# Designing a minibinder against UPF0102 protein EW640_00835

The target was the bacterial UPF0102 protein EW640_00835, possibly a single domain of it. The binder was a helical minibinder of 76 residues.

Target sequence: MKAQTLGRTGEDYATRYLECLGWTILHRNWRCSSGEIDIIARDGDTLVFVEVKTRIASWAGHPLEAITPIKLRTLRTLGLRFLAEGDEWYPKFRFDAIGILWSARQPDLQHVRDVQ

Starting binder: QSMEEKKRKVIKEVREILERVKKKAKAEGMSLEEVKKEFLKKRKEYLKGVKNEELQNVAIVEFFSYGTKVLKELAQ

Folding the sequences together gives this model.
Amino acid sequence: MKAQTLGRTGEDYATRYLECLGWTILHRNWRCSSGEIDIIARDGDTLVFVEVKTRIASWAGHPLEAITPIKLRTLRTLGLRFLAEGDEWYPKFRFDAIGILWSARQPDLQHVRDVQ
Amino acid sequence: QSMEEKKRKVIKEVREILERVKKKAKAEGMSLEEVKKEFLKKRKEYLKGVKNEELQNVAIVEFFSYGTKVLKELAQ
């Protein structure tokens, strides 16, 4: 499976997972000049910026190990850009990560709320 | 002038902007939706004058956090 196809498949899976939690999906692959946010969603009154990482096998490390401090700072900057460009006032916002270990039978999904 | 001093100045300026909107809102009986629109307009205007990305981020966070505080006070 090509890396681009795996990432899209993982994002699709993450989207369905979040919808099953009752979240509203606002954007997928939101872009600005500085980068891209995988999923922007609403969990009640909280705006949530979500990074999704998908791997086929655990030998490449746990999917969430790719969420480094530098990547978290990038995600925070992108989320602030989204807030600044919008015409909507959000009382709360948060940053989450979803790691997916993809397998033919059943994907293994981990959801970490409020990543630092 | 240090980056820390620049950040404190940004925070002070943002709070002054939001407090002026609060006074206007009370004097004119603005709805919460009208106040939110005014905050968003003032944020856009303020950010045009800020070129440093780190200072822009400080301003955005302060508009959000202090603005939400003001909105809660006006709702009471």

The target site ran from a helix (Thr77, Leu80, Leu83, Ala84, Glu85) through a loop (Gly86, Asp87, Glu88, Trp89, Pro91) to Phe93 on a strand. The binder faced it with helices 2 and 3. All structures and binding outcomes here were computed, with no experimental measurements behind them. Every substitution was made in the binder, starting from the running best.

## Step 1: p.Ile60Lys

Judged against the running best, the p.Ile60Lys variant's predicted hold was far looser. Ile60, on helix 3, had rested against target Leu80 and Ala84, and the variant could not be placed reliably. This nonpolar patch probably offered nothing to offset a buried charge. The starting design stayed.

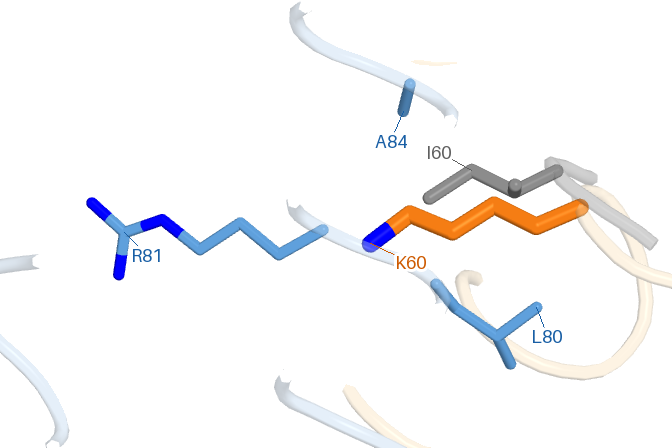
The p.Ile60Lys substitution near target Leu80, Arg81 and Ala84, with the old side chain gray, the new one orange and target residues blue. Each close-up shows one of several predicted models, with close polar atoms joined by dashes; the text counts only contacts that most of the models share.

## Step 2: p.Asn57Ile and p.Phe64Lys

With p.Asn57Ile and p.Phe64Lys, the binder was predicted to bind far less readily. On helix 3, Asn57 had touched target Leu80, while Phe64 had met Tyr90 and Phe93. No dependable complex emerged. A charge among aromatic rings was a plausible cause, but either substitution could have contributed. Both were dropped.

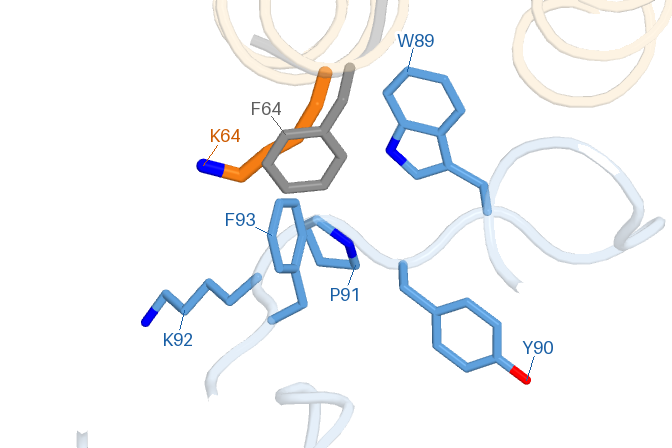
The p.Phe64Lys substitution beside target Trp89, Tyr90, Pro91, Lys92 and Phe93.

## Step 3: p.Glu53Thr and p.Asn57Val

When p.Glu53Thr and p.Asn57Val were introduced, modelled binding weakened sharply. Glu53, on helix 3, had only grazed target Thr77 and Arg81, and Asn57 had lain against Leu80. The variant's placement was uncertain. Both replacements were beta-branched, which can strain a helix, but their effects could not be separated. Neither was kept.

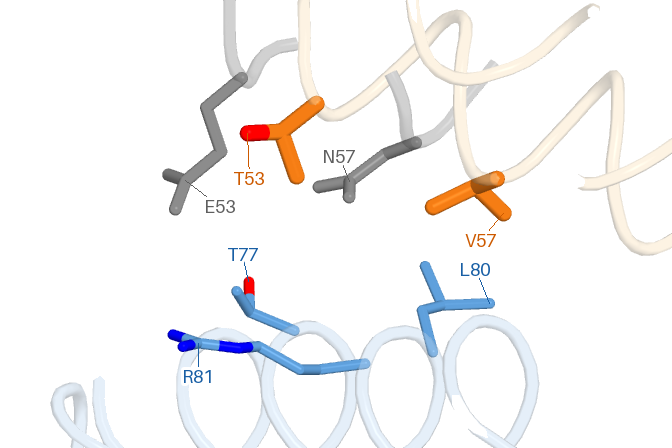
The p.Glu53Thr and p.Asn57Val substitutions near target Thr77, Leu80 and Arg81.

## Step 4: p.Lys44Arg and p.Phe63Glu

The variant carrying p.Lys44Arg and p.Phe63Glu had a looser predicted hold. On helix 2, Arg44 brushed target Gly86 and Asp87, where lysine had made no lasting contact. On helix 3, Glu63 leaned on Trp89, which phenylalanine had scarcely reached. However, binder Arg43 lost Ala84 and its hydrogen bond to the Gly86 backbone, and Phe64 lost Tyr90. These losses may have outweighed the gains, and the pair was discarded.

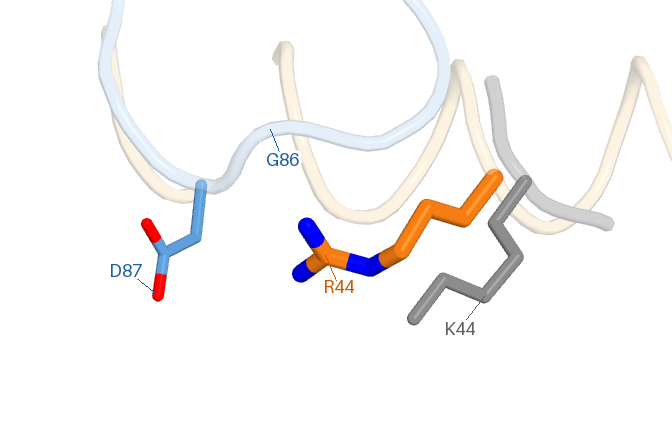
The p.Lys44Arg substitution beside target Gly86 and Asp87.

## Step 5: p.Leu71Phe

With p.Leu71Phe, the binder was expected to bind less readily. Leu71, on helix 3, had sat against target Trp89, whereas phenylalanine found no steady partner. The rigid ring probably fitted poorly there, and a new salt bridge between binder Lys44 and target Asp87 did not compensate. Leucine stayed.

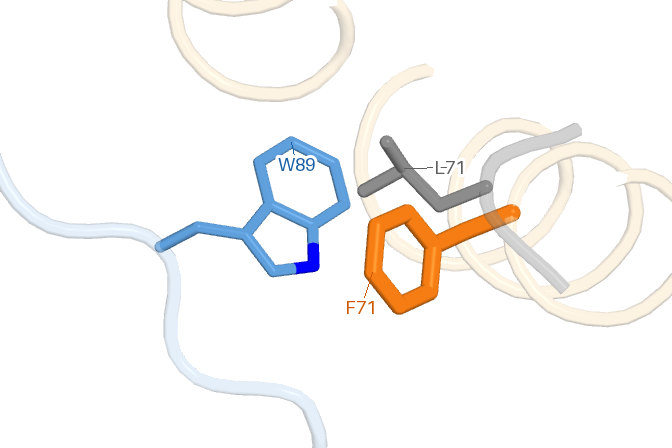
The p.Leu71Phe substitution next to target Trp89.

## Step 6: p.Thr68Leu

Introducing p.Thr68Leu greatly weakened predicted binding. Thr68, on helix 3, had hydrogen-bonded to target Trp89, and the variant had no trustworthy bound arrangement. Leucine cannot form that side-chain bond, suggesting that the position needed a polar group. It was rejected.

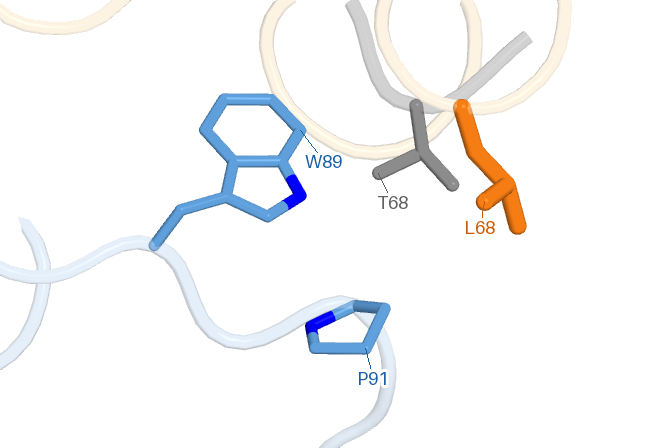
The p.Thr68Leu substitution near target Trp89 and Pro91.

## Step 7: p.Phe64Leu

Judged against the running best, the p.Phe64Leu variant's computed hold was firmer. Phenylalanine had contacted target Tyr90 and Phe93; leucine nestled among Trp89, Pro91 and Phe93. Binder Lys44 also gained a salt bridge to Asp87. A smaller side chain that was still hydrophobic seemed to fit the hollow better. This became the running best.

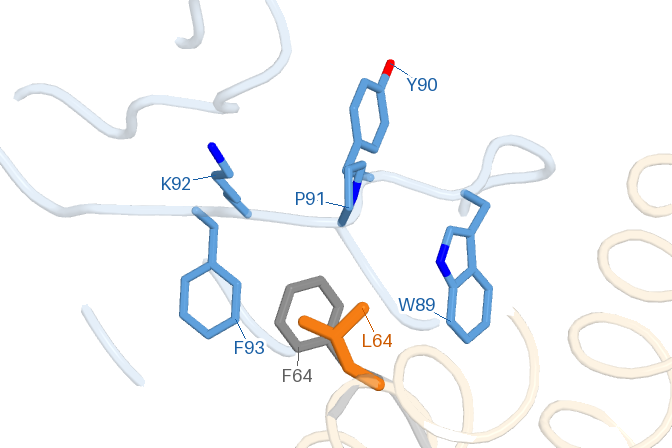
The p.Phe64Leu substitution among target Trp89, Tyr90, Pro91, Lys92 and Phe93.

## Step 8: p.Leu40Val and p.Glu53Gln

Given p.Leu40Val and p.Glu53Gln, the binder was predicted to bind much as before. Leu40, on helix 2, had spanned target Asp87, Glu88 and Trp89, while the shorter valine reached only Asp87. Gln53 touched Thr77 as glutamate had. Some trimming and the loss of a charge appeared tolerable together, but neither was carried forward.

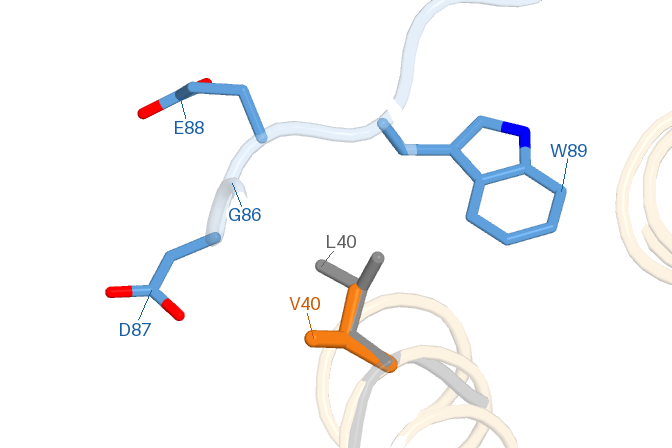
The p.Leu40Val substitution beside target Gly86, Asp87, Glu88 and Trp89.

## Step 9: p.Leu64Arg

Once p.Leu64Arg was introduced, modelled binding weakened greatly. Arginine still touched target Phe93 and hydrogen-bonded to the Pro91 backbone, but gave up leucine's nonpolar contacts with Trp89 and Pro91. That bond probably could not pay for a charge in a hydrophobic hollow. Leucine remained.

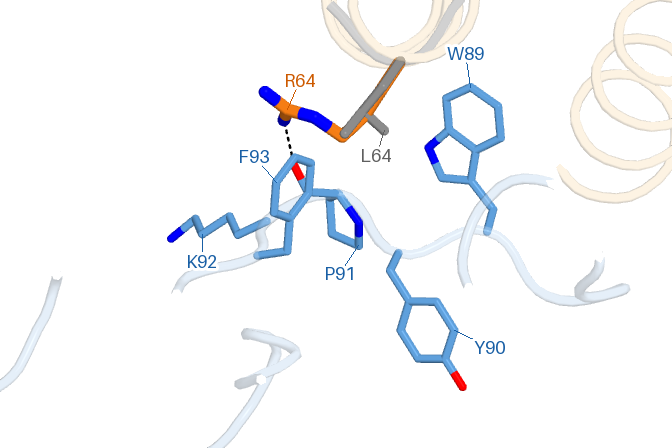
The p.Leu64Arg substitution among target Trp89, Tyr90, Pro91, Lys92 and Phe93.

## Step 10: p.Phe39Ile

The p.Phe39Ile variant's predicted hold was neither firmer nor looser. Both side chains lay against target Trp89 from helix 2, so hydrophobic contact apparently sufficed without an aromatic ring. The running best was unchanged.

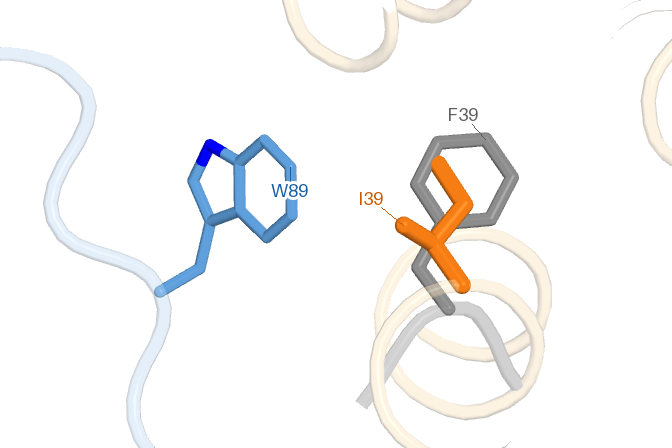
The p.Phe39Ile substitution next to target Trp89.

## Step 11: p.Leu64Tyr

With p.Leu64Tyr, the binder was expected to bind less readily. Tyrosine touched target Leu83, Trp89 and Tyr90 and hydrogen-bonded to the backbones of Leu83 and Glu88, while binder Arg43 gained a bond to the Ala84 backbone. Yet leucine's contacts with Pro91 and Phe93 disappeared. A compact fit seemed to matter more than added hydrogen bonds, and tyrosine was dropped.

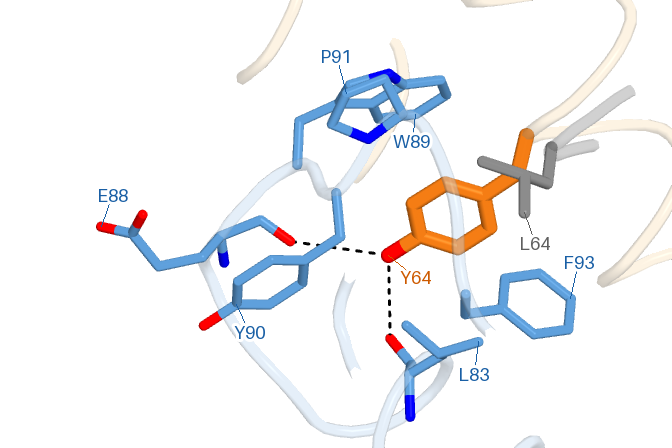
The p.Leu64Tyr substitution among target Leu83, Glu88, Trp89, Tyr90, Pro91 and Phe93.

## Step 12: p.Gln56Arg and p.Thr68Asn

When p.Gln56Arg and p.Thr68Asn were introduced, predicted binding improved. On helix 3, Arg56 lost glutamine's hydrogen bond to target Arg81 and found no stable replacement. Thr68 had by now only skimmed Trp89 and Pro91, whereas Asn68 hydrogen-bonded to Trp89 and the Pro91 backbone and rested against Pro91. Binder Arg43 also gained nonpolar contact with Leu83. The asparagine amide offered a plausible explanation, though it was never tested alone. Both substitutions entered the running best.

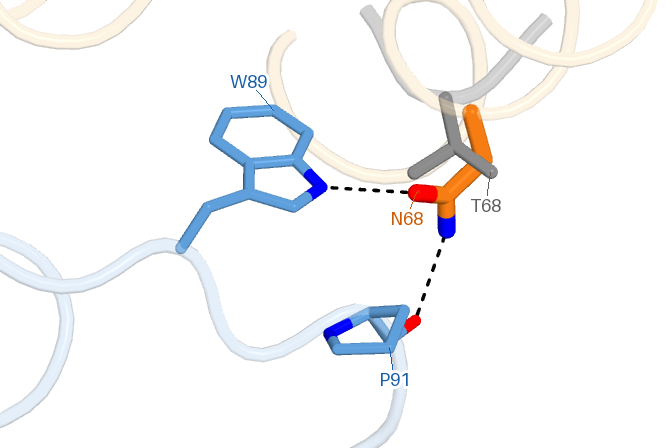
The p.Thr68Asn substitution near target Trp89 and Pro91.

## Step 13: p.Lys36Arg

Judged against the running best, the p.Lys36Arg variant's modelled hold was about the same. Lysine and arginine each lay against target Trp89 from helix 2, and either long, cationic side chain can suit an indole ring. Lysine was retained.

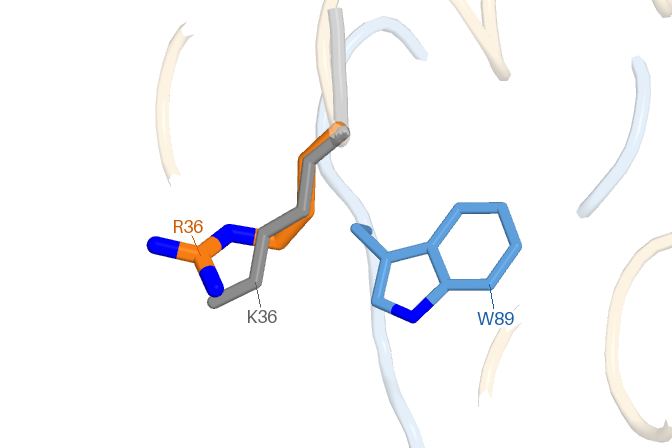
The p.Lys36Arg substitution next to target Trp89.

## Step 14: p.Leu40Ala and p.Arg43Gln

Carrying p.Leu40Ala and p.Arg43Gln, the binder was predicted to bind far less readily. Ala40 hardly reached the target loop that leucine had covered. Gln43, also on helix 2, merely grazed Leu83 and Ala84 and lacked arginine's bond to the Leu83 backbone. Binder Asn57 lost a hydrogen bond to Thr77, and Leu71 lost Trp89. Shortening both side chains probably loosened the whole interface. Neither was kept.

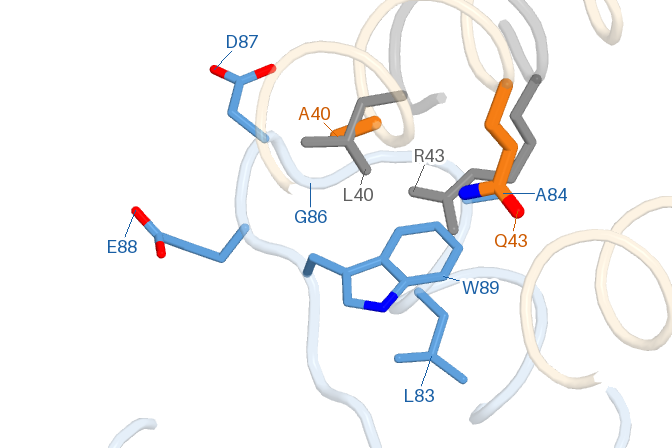
The p.Leu40Ala and p.Arg43Gln substitutions facing target Leu83, Ala84 and Gly86 through Trp89.

## Step 15: p.Asn57Thr

Introducing p.Asn57Thr weakened computed binding. Threonine kept the contact with target Leu80 but not asparagine's hydrogen bond to Thr77. Binder Arg43, Glu53 and Val61 also lost close contact with Leu83, Thr77 and Leu80, respectively. Like the isoleucine and valine tried earlier, threonine is beta-branched and lacks an amide, and either feature may have mattered. Asparagine stayed.

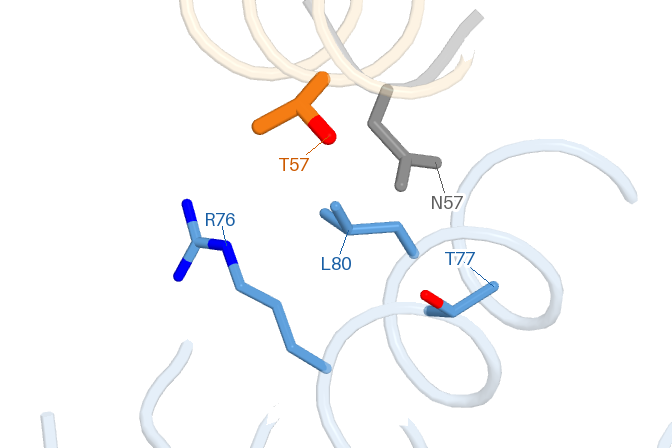
The p.Asn57Thr substitution near target Arg76, Thr77 and Leu80.

## Step 16: p.Phe39Ile and p.Leu64Tyr

The variant combining p.Phe39Ile and p.Leu64Tyr had a looser predicted hold. Ile39 still met target Trp89. Tyr64 touched Leu83, Trp89, Tyr90 and Phe93, but not Pro91. Binder Asn68 stopped resting against Pro91, and Arg43 traded nonpolar contact with Leu83 for a bond to the Gly86 backbone. Steps 10 and 11 pointed to tyrosine as the likelier cause. The pair was discarded.

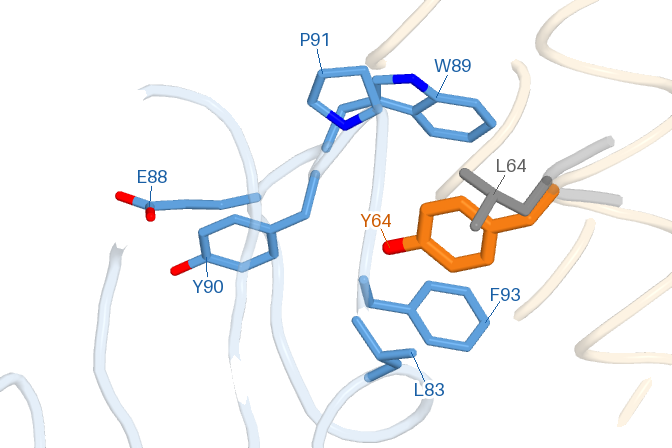
The p.Leu64Tyr substitution with target Leu83, Glu88, Trp89, Tyr90, Pro91 and Phe93.

## Step 17: p.Arg43Met

With p.Arg43Met, the binder was predicted to bind more readily. Methionine kept the contact with target Ala84 but gave up arginine's contacts with Leu83, including the backbone bond. Binder Lys44 now touched Glu85 and hydrogen-bonded to the Gly86 backbone, while Leu64 exchanged Pro91 for Leu83. A long, nonpolar side chain may have let its neighbors settle more favorably. This became the running best.

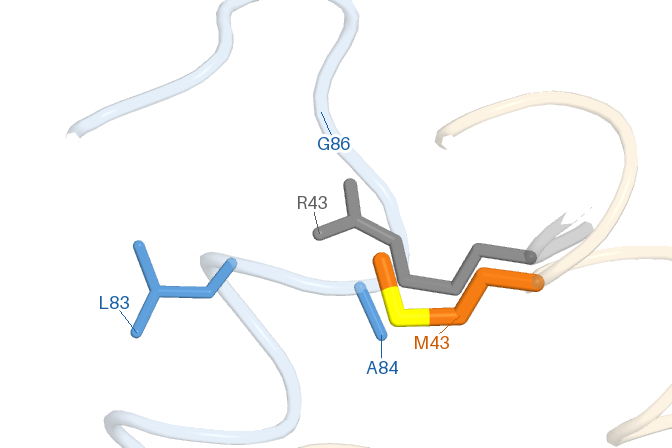
The p.Arg43Met substitution near target Leu83, Ala84 and Gly86.

## The final design

The best design overall came from step 17 and carried p.Arg43Met, p.Gln56Arg, p.Phe64Leu and p.Thr68Asn. Its interface was modelled with confidence, and its predicted binding was far better than the starting design's.

Final binder: QSMEEKKRKVIKEVREILERVKKKAKAEGMSLEEVKKEFLKKMKEYLKGVKNEELRNVAIVEFLSYGNKVLKELAQ

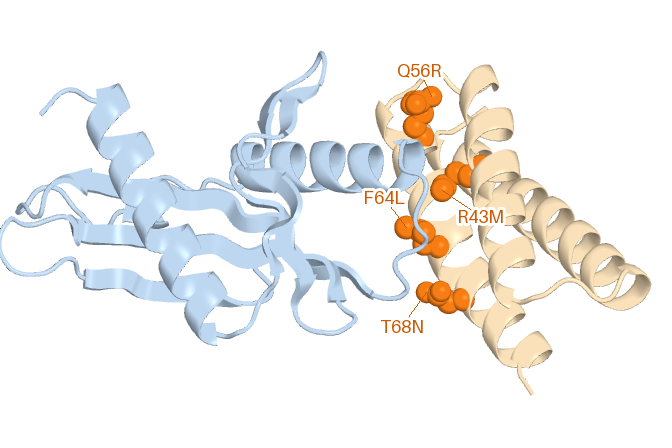
The final complex, with the target pale blue, the binder pale orange and side chains that differ from the start as orange spheres.

## What the target wants from a binder

The predictions favored surrounding target Trp89 with binder Lys36, Phe39, Leu40, Leu64 and Leu71. Arginine served equally at position 36, as did isoleucine at 39. Position 64 did best with a compact hydrophobic side chain that also reached target Leu83 and Phe93.

Along the target helix, the models favored nonpolar binder residues: Ile60 and Val61 against Leu80, and Met43 against Ala84. Polar binder residues completed the interface, with Asn57 bonding to Thr77, Lys44 to the Gly86 backbone, and Asn68 to Trp89 and the Pro91 backbone.

The predictions disfavored positive charge at binder positions 60 and 64, aromatic rings at 64 and 71, leucine at 68, beta-branched residues at 57, and shortening positions 40 and 43 together.